The starting design is a nanobody modelled against a bacterial RelE/StbE replicon stabilization toxin, with its CDR3 loop lying across a strand surface rich in arginine and lysine. A structure prediction model supplies every structure and binding outcome here, and none comes from an assay.

Target sequence: MIYRIEFAKQAAKQLKALSSQEQQRIKSKIDALVSIPRPDGVVKLSGEEDLYRIRVGDYRIIYSIHDYQLLILVLKIGHRRDVYQ

Starting nanobody, numbered sequentially along the chain: QVQLVESGGGLVQAGGSLRLSCAASGSSFGDMILGWYRQAPGKQREVVATSLDVTFNKYADSVKGRFTISRDNDKNTVDLQMNNLKPEDTADYYCRAQDLFSPKSGPQYWGQGTQVTVSS

Predicted structure:
């Protein structure tokens, strides 16, 4: 199955706010979800929202999988919070 | 460490309205996934509404059109406006927050609950 990728407005803004290098790294990981929506190292977030988290360096990408529509919706992109904050 | 406190529960007649509120202390909701869940006697806890961010919310089919989740990151609250209440909505209602950017695997926090009773 081949999934299509969409970005929620806020996720698109968050991505564009990053350096070109980070944008490229993150886009590459997101594009790989087209064929492997639940890759090794993915974390399924607790609850009934079908939400997933993957990591790219110090960034985390939150997305949902809609298997019926073959859709991956990227919801949030953000920097990992340090434990010491 | 996030502490969640629900308020606004009570007894209401069918067709009525009620607004639940959940306030957080200890940390900001900002980046968290927020939700309202409910558990009726003898049933499993079920999701009622989820706020993924300020502009993206999901609802259980049984409450679509009647319930509205809203978050206020400045007040550190998430509310559930419940309209056209039915006896079937009688349950303990729980606030949930999940931290997406914690070093751990997305820890979740729960309030102690607030009781909603809808009489016919």
């Amino acid at each position: 199955m081949i999934y299509r990728i969409e970005f929620a407005k806020q996720a698109a803004k968050q991505l564009k706010a990053l350096s070109s290098q980070e944008q490229q790294r993150i886009k590459s990981k997101i594009d790989a979800l087209v064929s492997i929506p639940r890759p090794d190292g993915v974390v399924k977030l607790s609850g009934e929202e079908d939400l997933y988290r993957i990591r790219v360096g110090d960034y985390r990408i939150i997305y949902s999988i809609h298997d019926y529509q073959l859709l991956i919706l990227v919801l949030k992109i953000g920097h990992r919070r340090d434990v010491y904050q | 460490q996030v502490q969640l406190v629900e308020s606004g529960g009570g007894l209401v007649q069918a067709g009525g309205s009620l607004r639940l509120s959940c306030a957080a202390s200890g940390s900001s909701f900002g980046d968290m996934i927020l939700g309202w869940y409910r558990q009726a006697p003898g049933k499993q806890r079920e999701v009622v509404a989820t706020s993924l961010d300020v502009t993206f919310n999901k609802y259980a089919d049984s409450v679509k059109g009647r319930f509205t989740i809203s978050r206020d990151n400045d007040k550190n609250t998430v509310d559930l406006q419940m309209n056209n209440l039915k006896p079937e909505d009688t349950a303990d209602y729980y606030c949930r927050a999940q931290d997406l950017f914690s070093p751990k695997s997305g820890p979740q926090y729960w309030g102690q609950g607030t009781q909603v009773t809808v009489s016919s």

In CDR3, L100 and F101 cover target I62 and K76, while D99 joins D31 of CDR1 in salt bridges to target R81. L52 and F56 of CDR2 rest on target L75. Each variant is built on, and compared with, the working design, which is the best so far. Target residues are labelled as such, and all others are the nanobody's.

The first variant swaps T to Y at position 50 in CDR2, where threonine hydrogen-bonds to target E49. Predicted binding is about the same, and the swap is dropped. Tyrosine lies against target E49 and L51 without that bond, so added surface may just offset the lost polar contact.

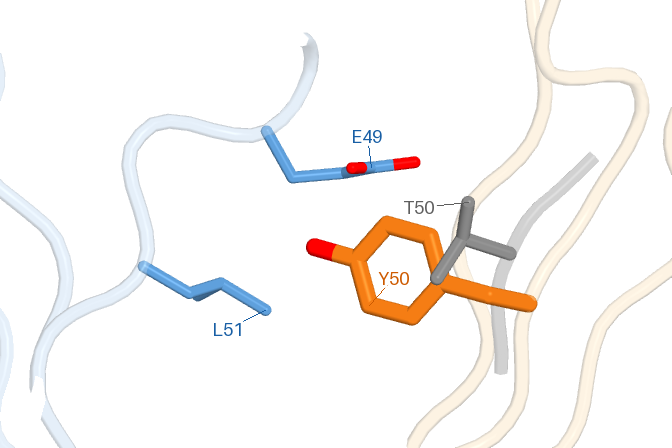
T to Y at position 50 beside target E49 and L51, with the old side chain gray, the new one orange and target residues blue. The close-ups each come from a single predicted structure, whose polar contacts are dashed; the text follows the consensus of the predictions, so the two can differ.

The next swaps are L to I at position 52 and F to D at 101. L52 touches target L75, and F101 covers target R60, I62, K76 and G78. The pair is expected to enhance affinity and enters the working design. The pose shifts, I52 adds a backbone hydrogen bond to target K76, and D101 forms salt bridges with target R60 and R81. An acid suits those arginines, though either swap could explain the gain.

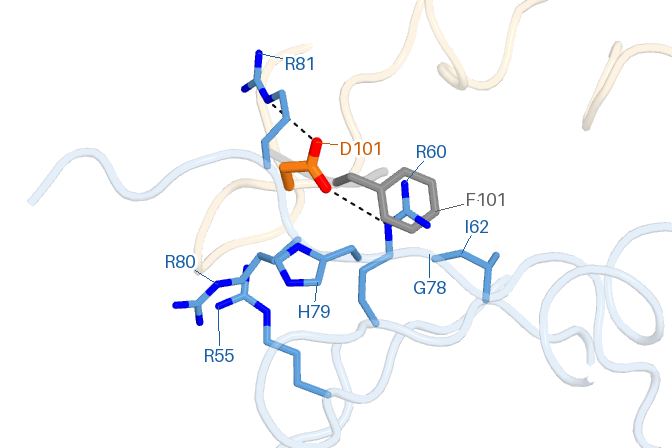
F to D at position 101, with target R55, R60, I62 and R81.

Four CDR3 swaps follow: D to F at position 101, S to A at 102, S to P at 105 and G to D at 106. D101 holds those salt bridges, S102 bonds through its backbone to target R53, S105 grazes target residues 43 to 46, and G106 has no stable partner. Predicted binding is stronger, and all four are kept. In another shift of pose, F101 again covers target R60, K76 and G78, while D106 pairs with target R53 and R60. The loop may benefit from having both a ring and a new acid, and proline may stiffen it.

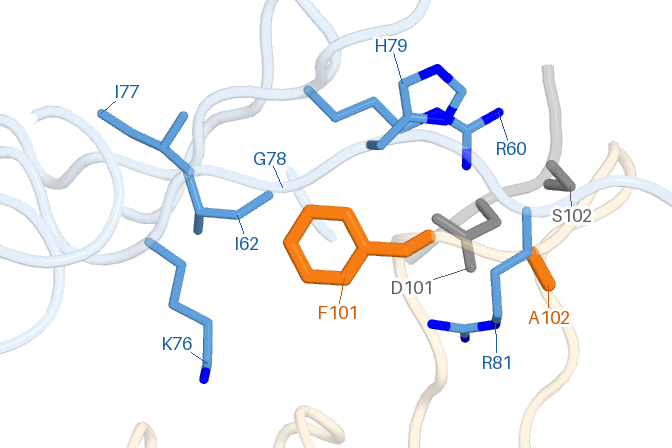
D to F at position 101 and S to A at 102, with target R60, K76, G78 and R81.

Another variant combines S to N at position 28 and I to L at 33, in CDR1, with T to E at 55 and F to H at 56, in CDR2. S28 and T55 make no lasting contact, I33 brushes target L45, and F56 lies on target L73 and L75. The set is expected to enhance affinity and carries forward. N28 now reaches target R81 and L33 meets target L51, while H56 retains only target L75 and E55 stays free. The closer CDR1 fit is a plausible cause, but no swap is isolated.

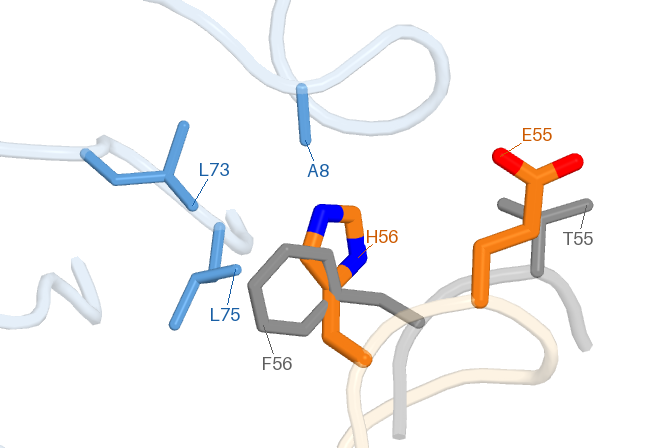
F to H at position 56 and T to E at 55, with target A8, L73 and L75.

R to K at position 96 alters a CDR3 residue that has no settled contact in the current pose. Expected affinity is essentially unchanged, so arginine stays. Lysine also finds no partner, and keeping the charge at such a position probably disturbs little.

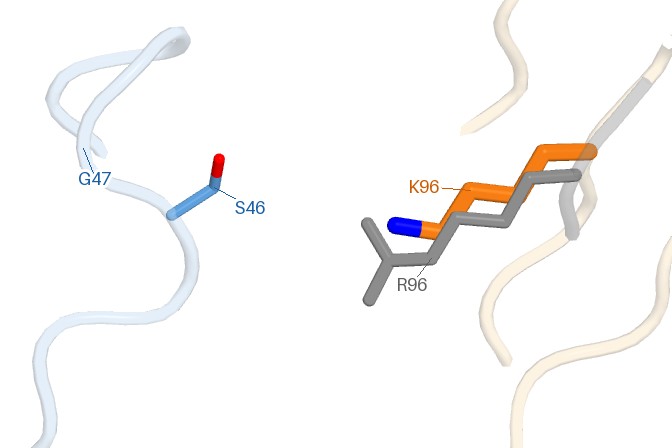
R to K at position 96, near target S46 and G47.

D to P at position 53 replaces a CDR2 aspartate that only skims target Q10 and L75. Predicted binding is weaker, and the swap is set aside. Proline presses against target K76, but that lysine loses its backbone hydrogen bond with G30 and its contact with I52. A rigid residue may distort the loop, and it also removes an acid near the lysine.

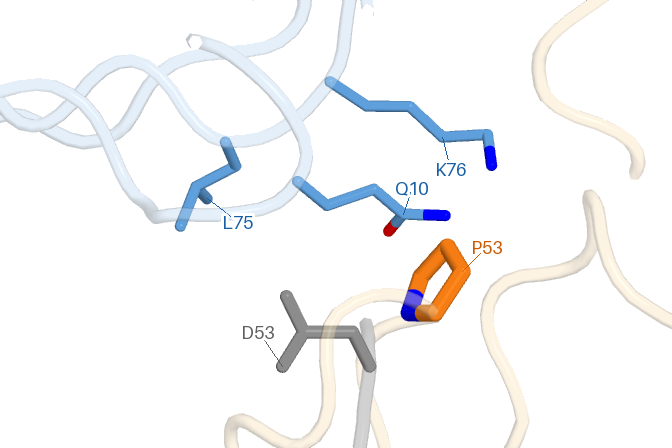
D to P at position 53, with target Q10, L75 and K76.

Back in CDR3, a variant makes Q to L at position 98, K to D at 104 and P to A at 107. Q98 lightly touches target L45, K104 grazes target R60, and P107 is free of the target. Predicted binding strengthens, and all three join the working design. The new side chains make little contact, but the pose shifts so that L33 meets target E48, I52 meets target L51 and D99 lies against target R81. Trading a positive charge for a negative one near target arginines may help, though the contacts do not single out a cause.

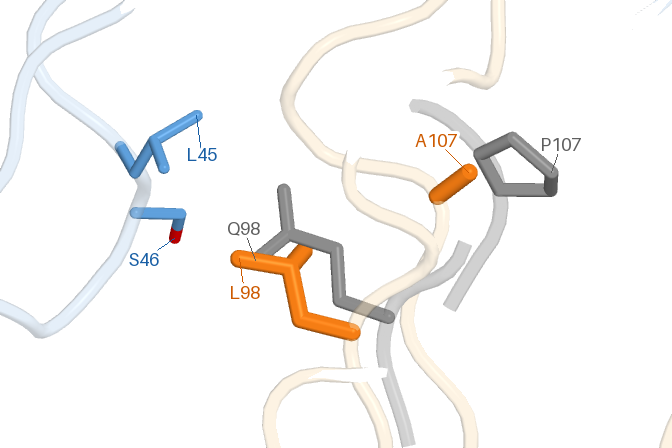
Q to L at position 98 and P to A at 107, with target L45 and S46.

The next set is D to E at position 53, R to K at 96, F to V at 101 and P to K at 105. D53 sits loosely by target K76, R96 now bonds to the backbone of target S46, F101 spans target R60, I62 and K76 through G78, and P105 touches target V43. These swaps are expected to reduce affinity and are not kept. E53 gains a salt bridge with target K76, but valine misses target I62, K76 and I77, K96 lacks arginine's bond, and D31 loses its bridge to target R81. The losses apparently outweigh the new ion pair.

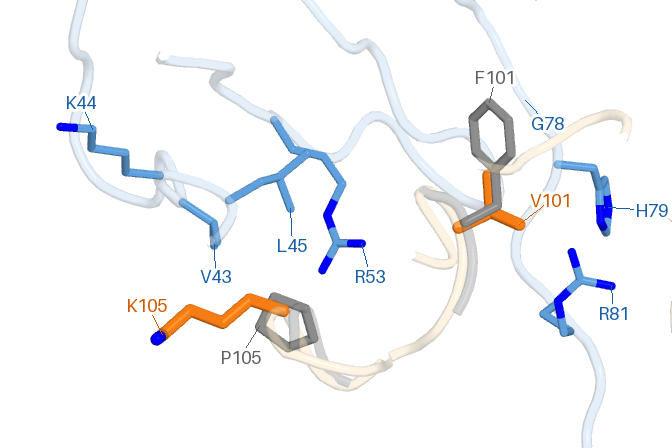
F to V at position 101 and P to K at 105, with target V43, R53, G78 and R81.

R to K at position 96 also appears with F to W at 101, P to T at 103 and P to V at 105. Besides the contacts just described for R96, F101 and P105, P103 touches target R81 and V83 and bonds through its backbone to target R53. Predicted binding is far weaker, and the working design stands. Tryptophan keeps phenylalanine's contacts, but K96 is unpaired, T103 moves to target R80 and V105 leaves target V43. Removing two prolines may loosen the loop, or the larger ring may displace its neighbours.

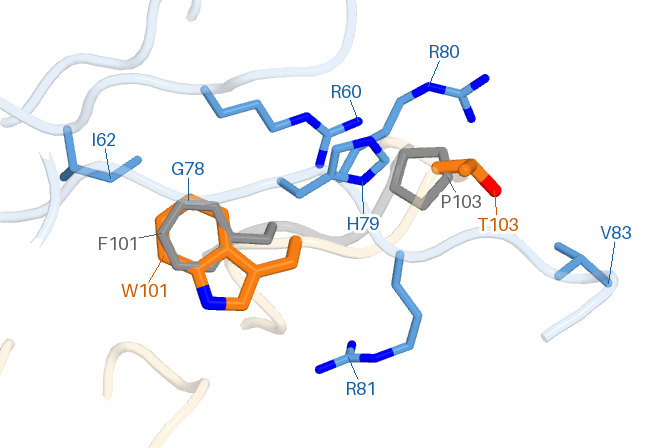
F to W at position 101 and P to T at 103, with target R60, I62, R80, R81 and V83.

Another variant brings N to F at position 28, D to Y at 99, F to S at 101 and P to Y at 105. N28 and D99 both engage target R81, F101 covers the patch around target I62, and P105 meets target V43. A large drop in affinity is expected, so none is adopted. The model cannot place this nanobody reliably, leaving no new contacts to interpret. Losing a salt bridge and the central ring together is a plausible cause.

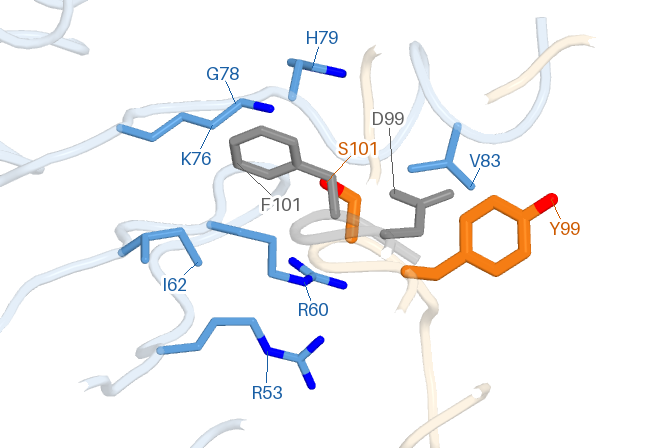
F to S at position 101 and D to Y at 99, with target R53, R60, I62 and K76.

In CDR1, N to G at position 28 is paired with G to E at 30. N28 rests on target R81, and G30 makes a backbone hydrogen bond to target K76. Predicted binding holds level, and the pair is left out. E30 preserves the backbone bond, while G28 hardly reaches the arginine. The swaps may both be neutral, or they may cancel.

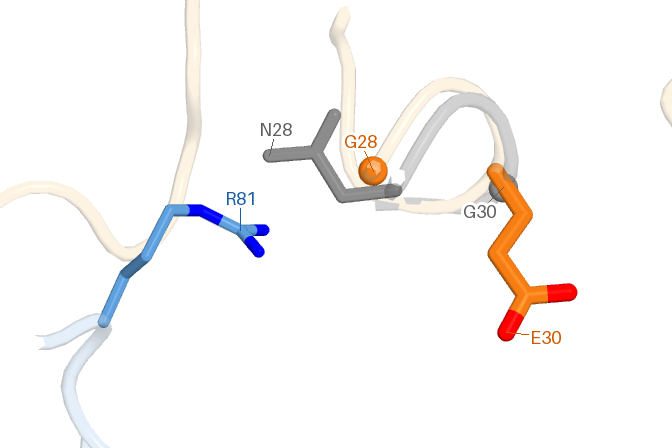
G to E at position 30 and N to G at 28, with target R81.

D to S at position 104 and D to R at 106 change two CDR3 acids. D104 has no regular partner, and D106 hydrogen-bonds to target S46. The pair is expected to reduce affinity, so both aspartates remain. S104 only brushes target R53, and R106 finds no partner. The lost bond and a more positive loop facing target arginines could both contribute.

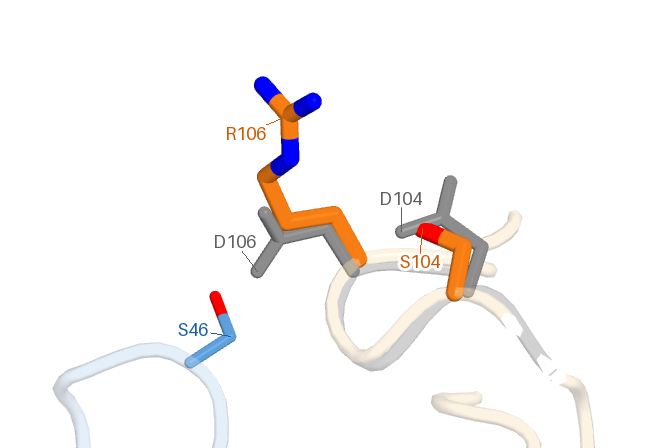
D to R at position 106 and D to S at 104, with target S46.

The next variant has N to G at position 28, M to Y at 32, L to I at 33 and D to S at 53. N28 touches target R81, M32 has no stable contact, L33 lies against target E48 and L51, and D53 skims target K76. Predicted binding is much weaker, and the set is discarded. G28 and Y32 make no lasting contact, I33 and S53 touch only lightly, and I52 loses target K76. Several small losses across two loops probably add up.

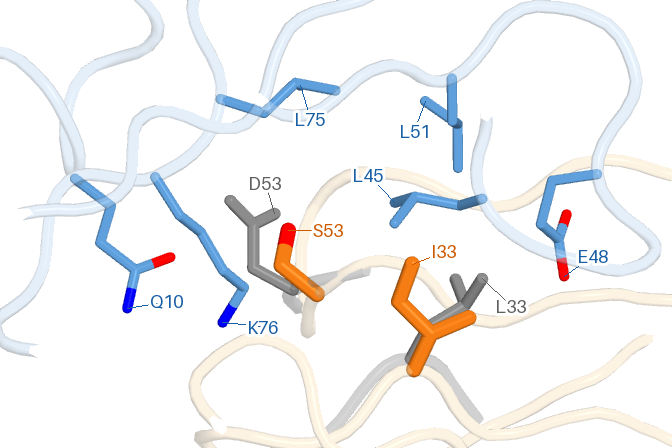
L to I at position 33 and D to S at 53, with target Q10, E48, L51 and K76.

G to E at position 30 is then made alone, at the glycine whose backbone bonds to target K76. This swap is expected to enhance affinity and enters the working design. The backbone bond persists, K58 gains contact with target E48 and L98 with target L45, and L33 leaves target L51. No salt bridge appears for E30, so any help from its charge is likely longer in range. Comparison with the earlier pair suggests that losing N28 masked this gain.

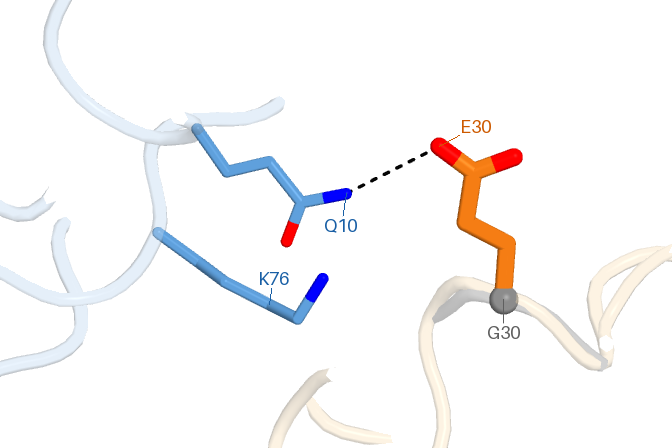
G to E at position 30, with target Q10 and K76.

D to E at position 99 comes with F to L at 101. D99 forms a salt bridge with target R81, and F101 reaches across target R60, I62 and K76 through G78. Predicted binding weakens, and neither is retained. E99 loses the bridge despite its equal charge, and leucine misses target I62, K76 and I77. Side-chain length and shape seem to matter here, though the two effects cannot be separated.

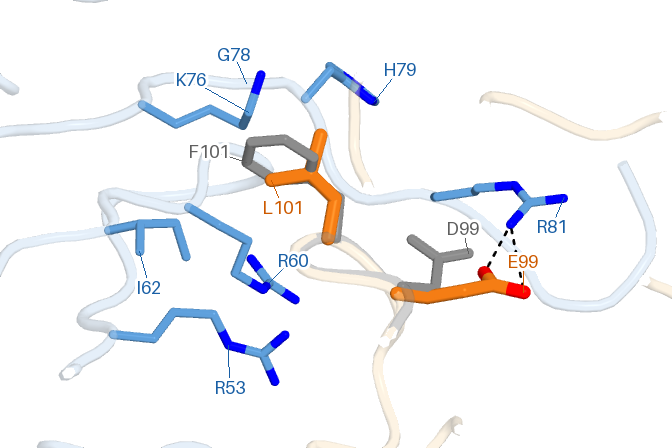
F to L at position 101 and D to E at 99, with target R60, I62, K76 and R81.

Another set makes L to H at position 33, D to H at 53, R to N at 96 and P to M at 105. L33 lies on target G47 and E48, D53 grazes target K76, R96 bonds to target S46, and P105 touches target V43. The set is expected to reduce affinity sharply and is dropped. H33 moves to target L51, H53 stays loosely placed, N96 has no partner and M105 only brushes target Y84. The grip on target residues 43 to 48 largely disappears, which may explain the decline.

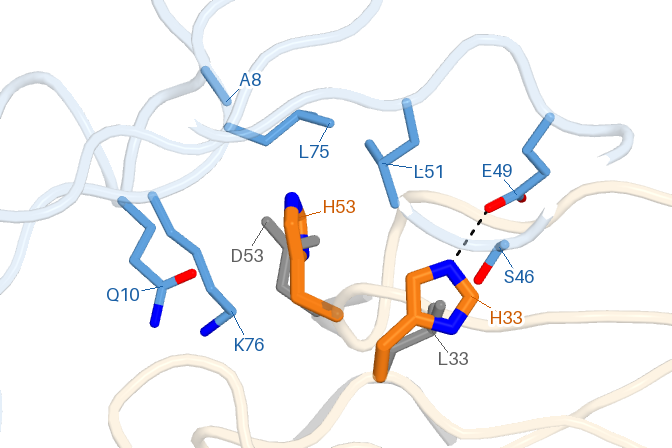
L to H at position 33 and D to H at 53, with target Q10, S46, L51 and K76.

N to Y at position 28 and E to F at 30 are combined with T to V at 50 and H to E at 56. N28 hydrogen-bonds to target R81, the E30 backbone to target K76 and T50 to target E48, while H56 rests on target L75. Predicted binding is far weaker, leaving the working design as it is. F30 keeps the backbone bond, but Y28 and V50 lose their predecessors' hydrogen bonds, and E56 moves to target A8. Those lost bonds, and an acid where a ring covered leucine, are likely contributors.

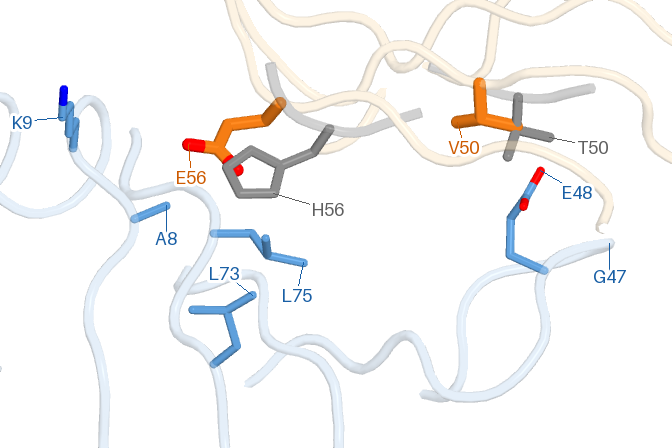
H to E at position 56 and T to V at 50, with target A8, E48, L73 and L75.

The best design overall is the working design completed by G to E at position 30. Its modelled interface is confident, and its predicted binding is far stronger than the start's.

Final nanobody: QVQLVESGGGLVQAGGSLRLSCAASGSNFEDMLLGWYRQAPGKQREVVATSIDVEHNKYADSVKGRFTISRDNDKNTVDLQMNNLKPEDTADYYCRALDLFAPDPDAQYWGQGTQVTVSS

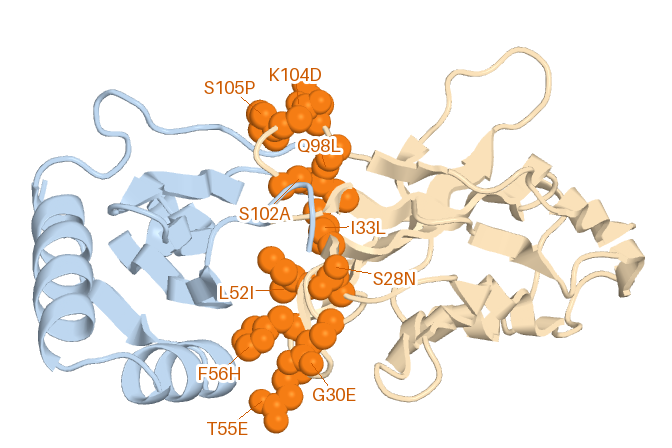
The final complex, with the target pale blue, the nanobody pale orange and side chains that differ from the start as orange spheres.

The predictions favor a CDR3 with L100 and F101 covering target I62 and K76, and backbone hydrogen bonds from positions 100, 102 and 103 to target R53. Around target R81 they favor short polar side chains: N28, D31 and D99. Acids also suit positions 30, 104 and 106, although only E30 is tested alone. I52 and H56 cover target L75, while L33, T50, R96, L98 and P105 hold target residues 43 to 48 through packing and hydrogen bonds.

The predictions argue against proline at 53 and against making CDR3 more positive. Replacing F101 with valine, leucine, serine or tryptophan, or removing the prolines at 103 and 105, also accompanies weaker predicted binding. Those swaps always come in combination, and aspartate at 101 appears in one improved variant, so they are cautions rather than firm rules.